# Mutating a helical minibinder against a mycobacterial Protease I

The target is Protease I from Mycobacteriaceae, and the sequence used here may be just one domain of it.

Target sequence: MRAEEGDESIAELADFAGQAEQALEESIARLEGKRVAILATDGVERRELEEPREALRGAGASTELLSLHGGSIGMRSHDLEPAGETPVERVVAEVTPAEFDALVIPGGTVNADKLRSDAKAVTFVHDFVESGKPVAVICHAPWTLIDAGVAKGRTLTSYPSLRIDLQNAGASVVDREVVVDGNLISSRSPDDLPAFCAAIVEALAQK

The site is almost entirely helical. It takes in the target's N-terminal stretch from Asp7 to Arg30, a patch from Glu54 to Ala59, and Ala198, Val201 and Glu202 near the C-terminus.

The binder has 74 residues and four helices, and it begins without a reliably predicted position on the target.

Starting binder: MSSEERRRRRERERETIMRFAEAILNGDREEMERIIREAANLVDERALRLLKRMLELPPYFMKDAAEKILKVLQ

Predicted complex (target, then binder):
């Protein structure tokens, strides 16, 4: 006698939805155990910090916000409008790339300008790119690749105003919503965030 | 509700979830949205939330999940 077939209870009704949920969890929880550094400081574009953080956490990864200072950082929307604050989890000068599986650098003009001017942040970016682990940059964040000396010979995209800077630094610049070149992932602006986040999660799930 | 009615509801749910996964693989966003609208009357709240959650995923994960779902439910 098949007891499991004789009772089409709530548990039986949930079999298909539950099986689909489990398959979904296998797809998106593939990042369990992965640790992702998000490097940002004051002036960061809020969506470019929050949406990758949400996507990575939704796929099972842990994230840590690294910054140039402790406490909190101020966020912006469309560069110019204050958009709240978010707490800093660690100071970049006090960590190494070995602690993380990937690096994400959001944009925001002021954020990227401050990051590229900080020697410890630039060294962290350099060492991360040289490690071969995924490094994802969006909007103005590719300025950090220039100062880290890791843009030459790479294919990248960026916020449009940076294209000449990247070209002068020796990169091949394309206008696409996401560009993947080895371990470098790049995107242009907040409208590209769905493709950007997908590329980050895919790169980490493969490792 | 009889055992036969629960079985038919379970089958409608399976079919709705599979149609949604197929629409994802075809890249047919209009069909995905249409299926969600129809599902409100065909499936229970848990299954409806699943479809809505899938619609919010990044495209690469949406497609990967759809492939896995079809394998499990076929």

Every structure and every effect on binding described here is computed, not measured in an experiment. Each trial mutates the incumbent, meaning the best design so far, and is compared with it.

## Trial 1: R46Y, L57N, K68L

This combination comes out behind in the prediction. Binder Arg46 in helix 3 and Lys68 in helix 4 lose their positive charges, while Leu57 in the loop between them turns polar. Neither version docks convincingly, so no contacts explain the drop, and the starting design remains the incumbent.

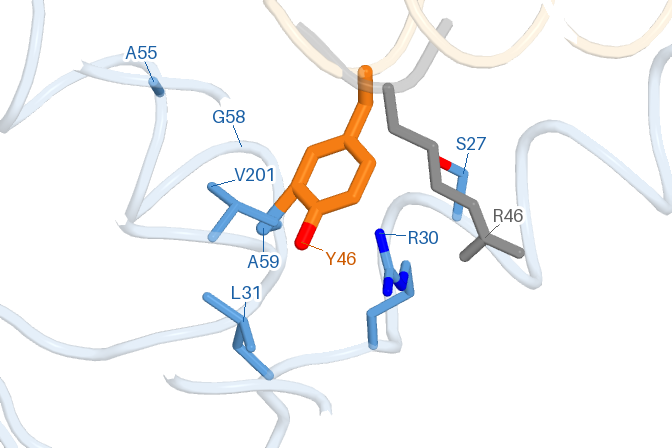
R46Y near target Ser27, Arg30 and Val201, with the old binder laid onto the new pose, the old side chain gray, the new one orange and target residues blue. In every panel, a dashed line is a polar contact in that particular model; the discussion ignores those that don't recur across predictions.

## Trial 2: E13Y, R46G, L50K

Computed binding goes down with these mutations. The binder's helix 1 trades an acid for an aromatic ring, and helix 3 gains a glycine and a lysine. Glycine tends to destabilize helices, a possible cost, but the placement remains too uncertain to identify a cause.

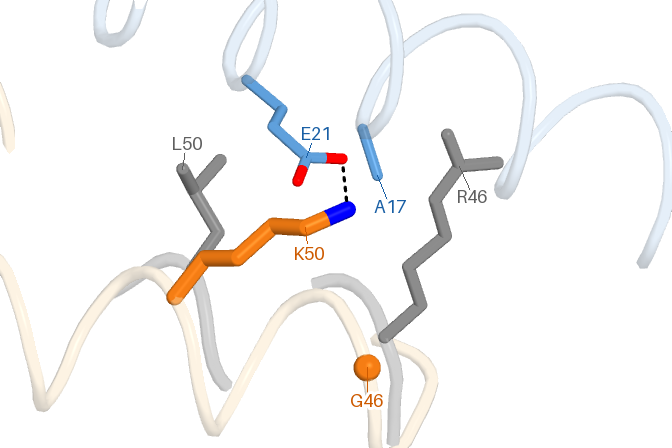
L50K and R46G with target Ala17 and Glu21, the old binder overlaid on the new pose.

## Trial 3: D44E, L50A, K68Q

The variant underperforms in silico. Binder loop residue Asp44 grows by one methylene, Leu50 shrinks to a methyl side chain, and Lys68 becomes neutral. Trimming hydrophobic surface and charge produces no well-defined interface.

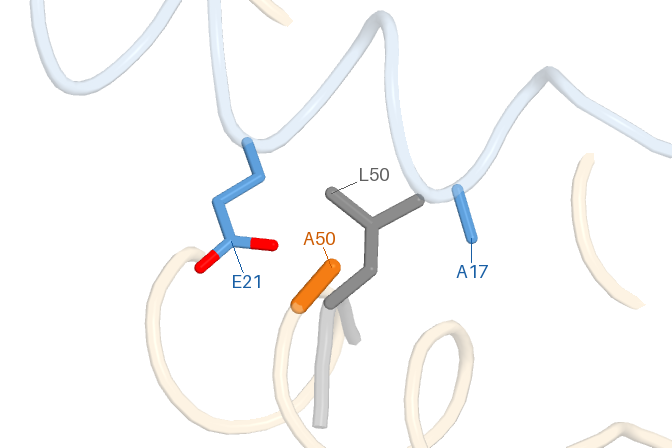
L50A with target Ala17 and Glu21, the old binder overlaid on the new pose.

## Trial 4: R9H, R10V, L50Y

Together these are predicted to be deleterious. Two arginines leave the binder's first helix, and Leu50 becomes a larger aromatic residue. Losing positive charge could hurt against an acid-rich site, though there are no dependable contacts to support that inference.

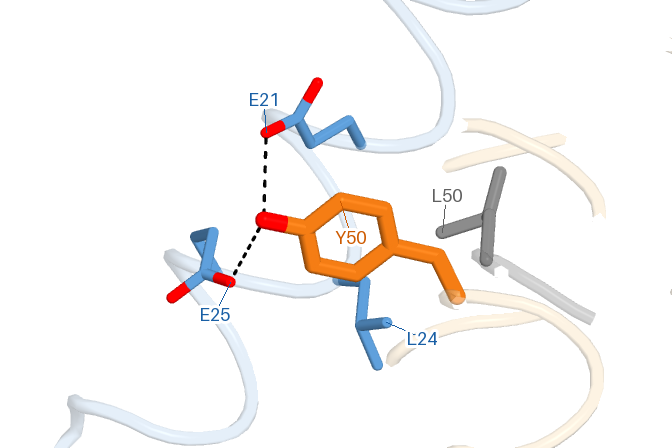
L50Y beside target Glu21, Leu24 and Glu25, with the old binder superimposed.

## Trial 5: E11K, P59Y, Y60R

This set is expected to reduce affinity. It reverses a charge in binder helix 1 and rebuilds the start of helix 4, removing a rigid proline and putting arginine in place of Tyr60. Despite the added positive charge, the binding mode stays unresolved.

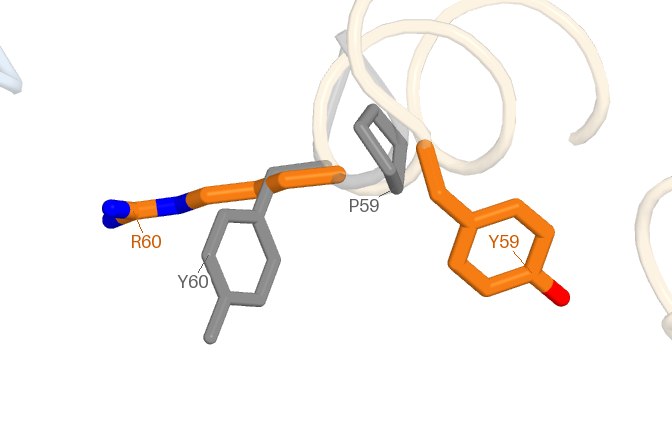
Y60R and P59Y, with the old binder superimposed and no target residue close enough to draw.

## Trial 6: R46Y, M54Y, Y60N

The prediction puts this variant behind the incumbent. Binder helix 3 gains two tyrosines, while helix 4 exchanges one for a small amide. The rings might offer new packing surface, but no trustworthy arrangement on the target emerges.

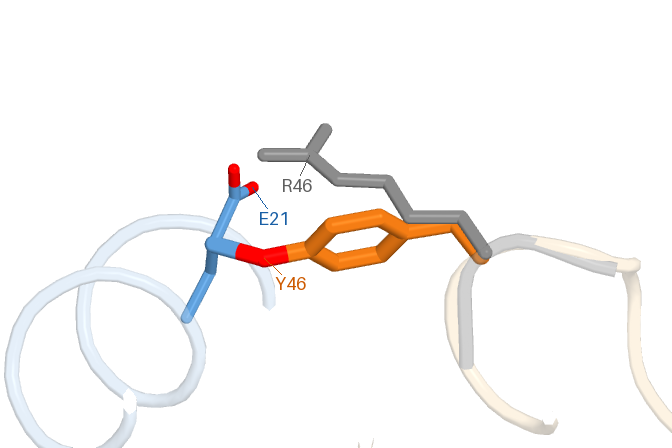
R46Y near target Glu21, with the old binder superimposed.

## Trial 7: E13K, R53E, I69L

With these three mutations, computed binding falls. Binder helices 1 and 3 undergo opposite charge reversals, and Ile69 in helix 4 becomes its differently branched isomer. The docking is still ambiguous, leaving the loss unexplained.

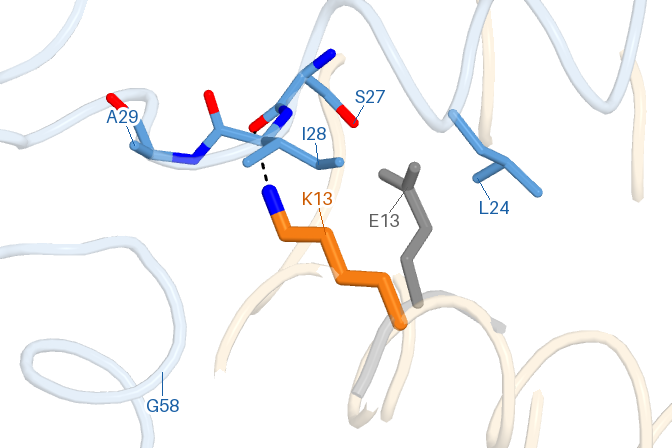
E13K near target Leu24, Ser27, Ile28 and Gly58, the old binder overlaid on the new pose.

## Trial 8: E11W, I69L

This pair underperforms the incumbent in silico. A bulky indole replaces an acid in binder helix 1, again alongside leucine at position 69. Both I69L variants have fallen behind, but neither isolates that mutation or yields reliable contacts.

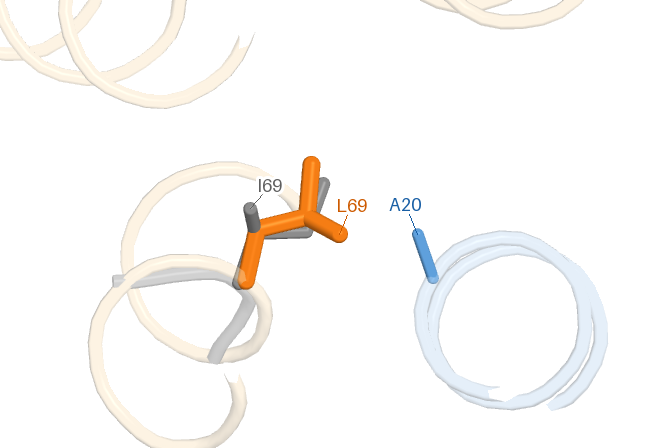
I69L beside target Ala20, with the old binder superimposed.

## Trial 9: M54F, F61Y, V72I

These substitutions are expected to lower affinity. Binder Met54 in helix 3 becomes a rigid ring, while in helix 4 Phe61 gains a hydroxyl and Val72 a carbon. All three add bulk, and the complex remains poorly defined.

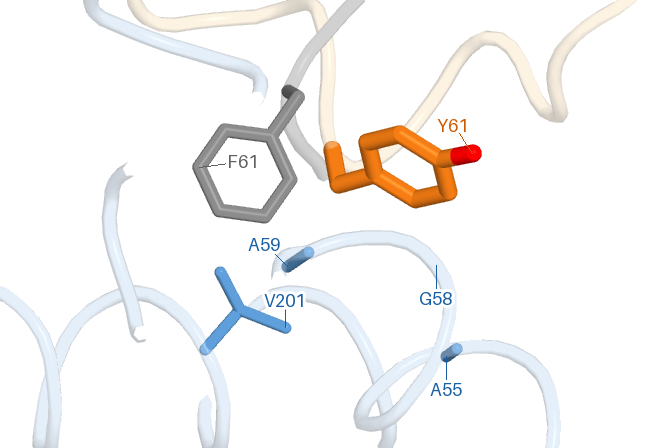
F61Y with target Ala55, Gly58, Ala59 and Val201, the old binder overlaid on the new pose.

## Trial 10: L50Q, F61M

The double mutant comes out behind in the prediction. Binder Leu50 turns polar, and the Phe61 ring gives way to a long, flexible hydrophobic chain. With no credible docking before or after, the two effects cannot be separated.

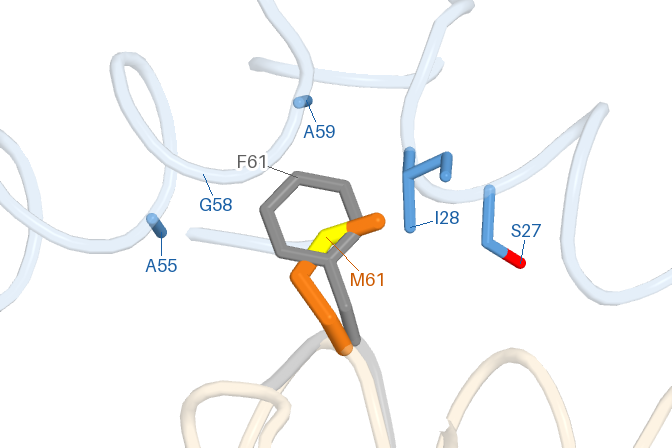
F61M near target Ser27, Ile28, Ala55, Gly58 and Ala59, with the old binder superimposed.

## Trial 11: R46G, I69A

Computed binding declines for this pair. Both mutations strip side-chain atoms from the binder, in helices 3 and 4. That might weaken its own fold or remove useful surface, but the uncertain placement cannot tell us which, if either.

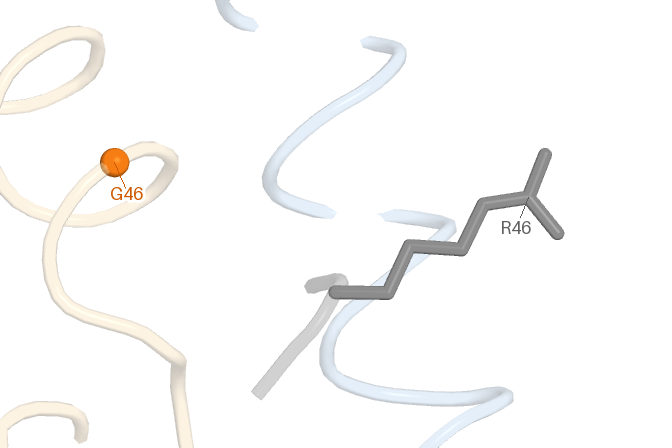
R46G, with the old binder superimposed and no target residue near enough to show.

## Trial 12: R7E, L50R, F61L

This trio is predicted to be deleterious. Binder helix 1 gains an acid, Leu50 becomes charged, and Phe61 becomes a somewhat smaller aliphatic residue. The binder still finds no definite seat on the target.

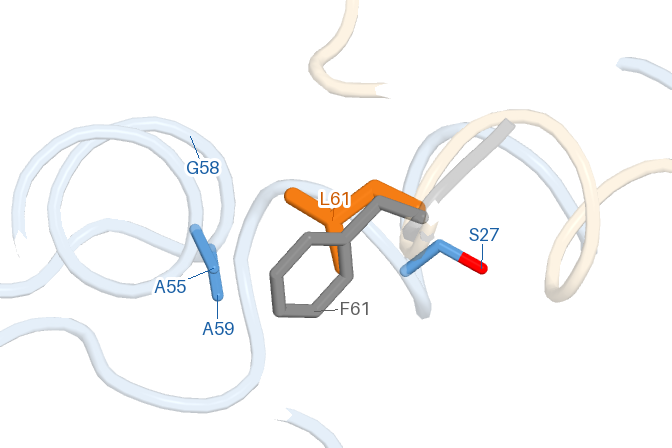
F61L with target Ser27, Ala55, Gly58 and Ala59, the old binder overlaid on the new pose.

## Trial 13: R14E, R53Y

In silico, this variant underperforms. The binder loses one arginine each from helices 1 and 3 and gains an acid. Poorer charge complementarity is plausible, but no firm contacts confirm it, and the starting design stays the incumbent.

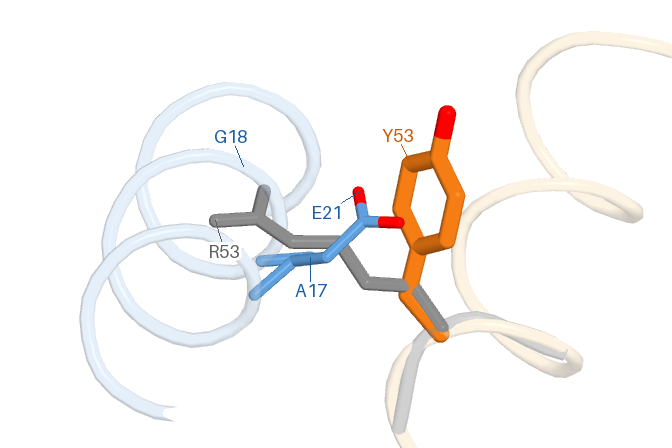
R53Y near target Ala17, Gly18 and Glu21, with the old binder superimposed.

## Trial 14: Y60F, F61V

Computed binding goes up sharply, and this pair is carried forward as the new incumbent. Where the starting design had no dependable contacts, the beginning of helix 4 now has a defined position. Binder Phe60 lies against target Ala55, Ala198 and Val201, and binder Val61 rests on target Gly58.

Glycine has no side chain, so a partner can approach the target backbone closely there. A short, branched valine may permit a fit that phenylalanine obstructs. That would be consistent with the longer tyrosine, methionine and leucine tried at position 61, although each came with other mutations. This trial alone cannot divide the credit between positions 60 and 61.

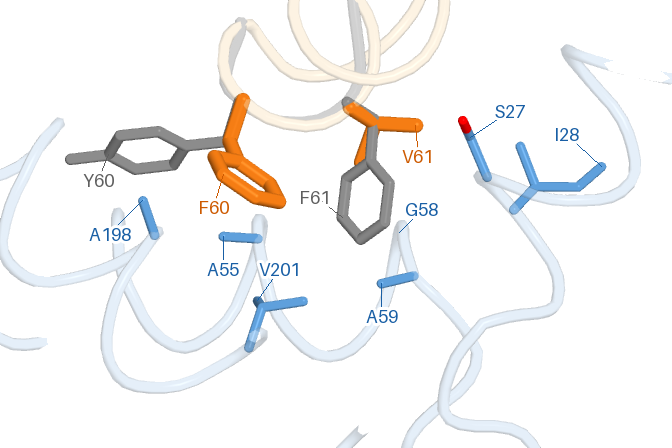
F61V and Y60F with target Ala55, Gly58, Ala198 and Val201, the old binder overlaid on the new pose.

## Trial 15: R10K, N41G, F60Y

This variant outperforms the incumbent in silico and replaces it, with all three mutations kept. Restored binder Tyr60 still touches target Ala198 and Val201. It loses the Ala55 contact but hydrogen-bonds to target Arg30 and Glu202, which the phenylalanine side chain cannot do. Binder Val61 and Asp64 also gain contact with target Ser27.

In helix 1, binder Arg10 had leaned on target Phe16, whereas Lys10 sits against target Ala14 and hydrogen-bonds to its backbone. Binder loop position 41 makes no persistent target contact as either asparagine or glycine.

The new hydrogen bonds plausibly explain the gain, though no mutation is isolated. Since the docking survives the return of Tyr60, F61V is the likelier source of the previous improvement.

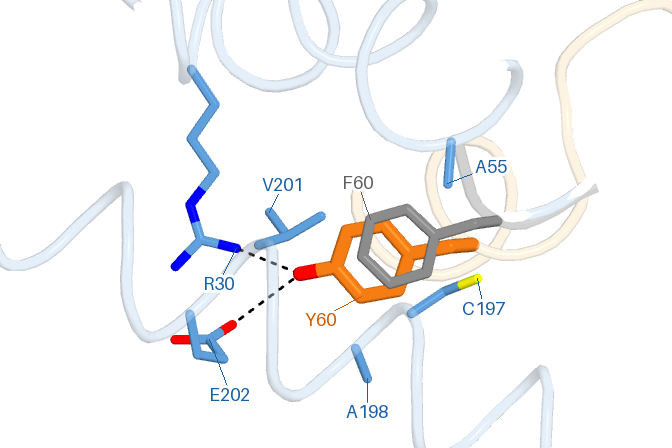
F60Y among target Arg30, Ala55, Ala198, Val201 and Glu202.

## Trial 16: R53W, Y60A

These mutations are expected to reduce affinity greatly, and the incumbent stands. Binder Arg53 had lain against target Leu24 and formed a salt bridge with target Glu25, an ionic pairing that tryptophan cannot make. Alanine at binder position 60 lacks both the ring that covered target Ala198 and Val201 and the hydroxyl for target Arg30 and Glu202. The complex loses its defined arrangement, and either change or both could be responsible.

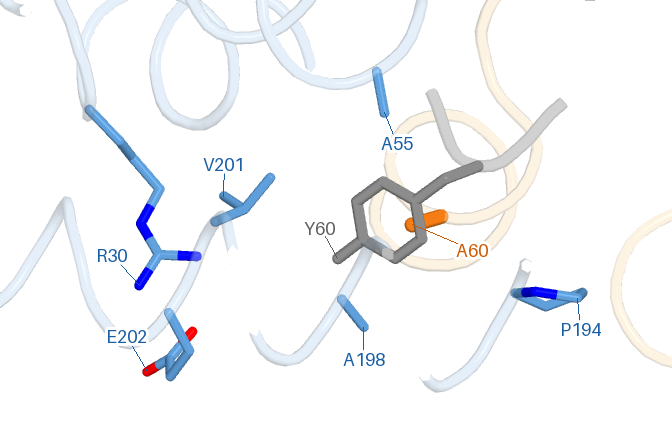
Y60A among target Arg30, Ala55, Ala198, Val201 and Glu202.

## Trial 17: R14Y, Y60N, I69H

This set comes out far behind in the prediction and is not kept. In the incumbent, binder Arg14 touches target Phe16, and binder Ile69 rests on target Ala20. Tyrosine removes the charge at the first contact, and histidine puts a polar ring at the second. Asparagine at binder position 60 can hydrogen-bond, but it is probably too short to replace tyrosine's reach and packing. The docking becomes unreliable again, so the individual costs are unknown.

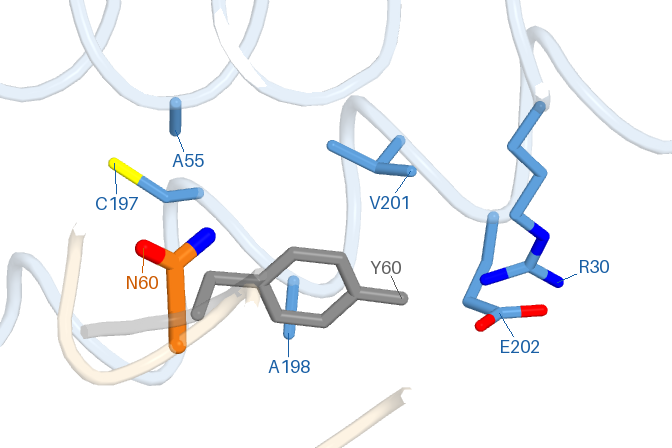
Y60N near target Arg30, Ala198, Val201 and Glu202, with the variant laid onto the earlier design's pose.

## The best design and what the target wants

The best design comes from trial 15. It has a confidently modelled interface and far outperforms the start in silico, yet differs from it only by R10K, N41G and F61V.

Final binder: MSSEERRRRKERERETIMRFAEAILNGDREEMERIIREAAGLVDERALRLLKRMLELPPYVMKDAAEKILKVLQ

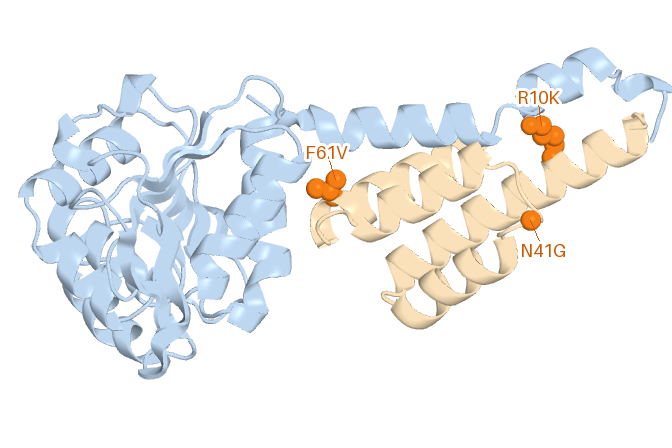
The final complex, with the target pale blue, the binder pale orange and side chains that differ from the start as orange spheres.

The predictions favor a compact hydrophobic residue at binder position 61, where valine fits against target Ser27, Gly58 and Ala59. At position 60 they favor an aromatic ring over target Ala198 and Val201, preferably tyrosine with its hydrogen bonds to target Arg30 and Glu202.

The remaining preferences are inferred from the final model, not from isolated mutations. The target's N-terminal helical surface takes hydrophobic side chains: binder Ile17, Leu50, Met54, Ala65, Ile69, Val72 and Leu73 cover target Phe16, Ala17, Gln19, Ala20 and Leu24. Complementary charges flank them, with binder Arg46 pairing with target Asp15 and Glu21, binder Arg53 with target Glu25, and binder Asp64 with target Arg30. Binder Lys10 adds a hydrogen bond to the target backbone at Ala14. Binder Lys68 sits near the like-charged target Arg30, although the variants that replaced it, before any clear docking, all fell behind.

On this computed evidence, avoid long or bulky side chains at binder position 61, loss of the ring at 60, polar replacements in the hydrophobic strip, and removal of the arginines that face the target's acids.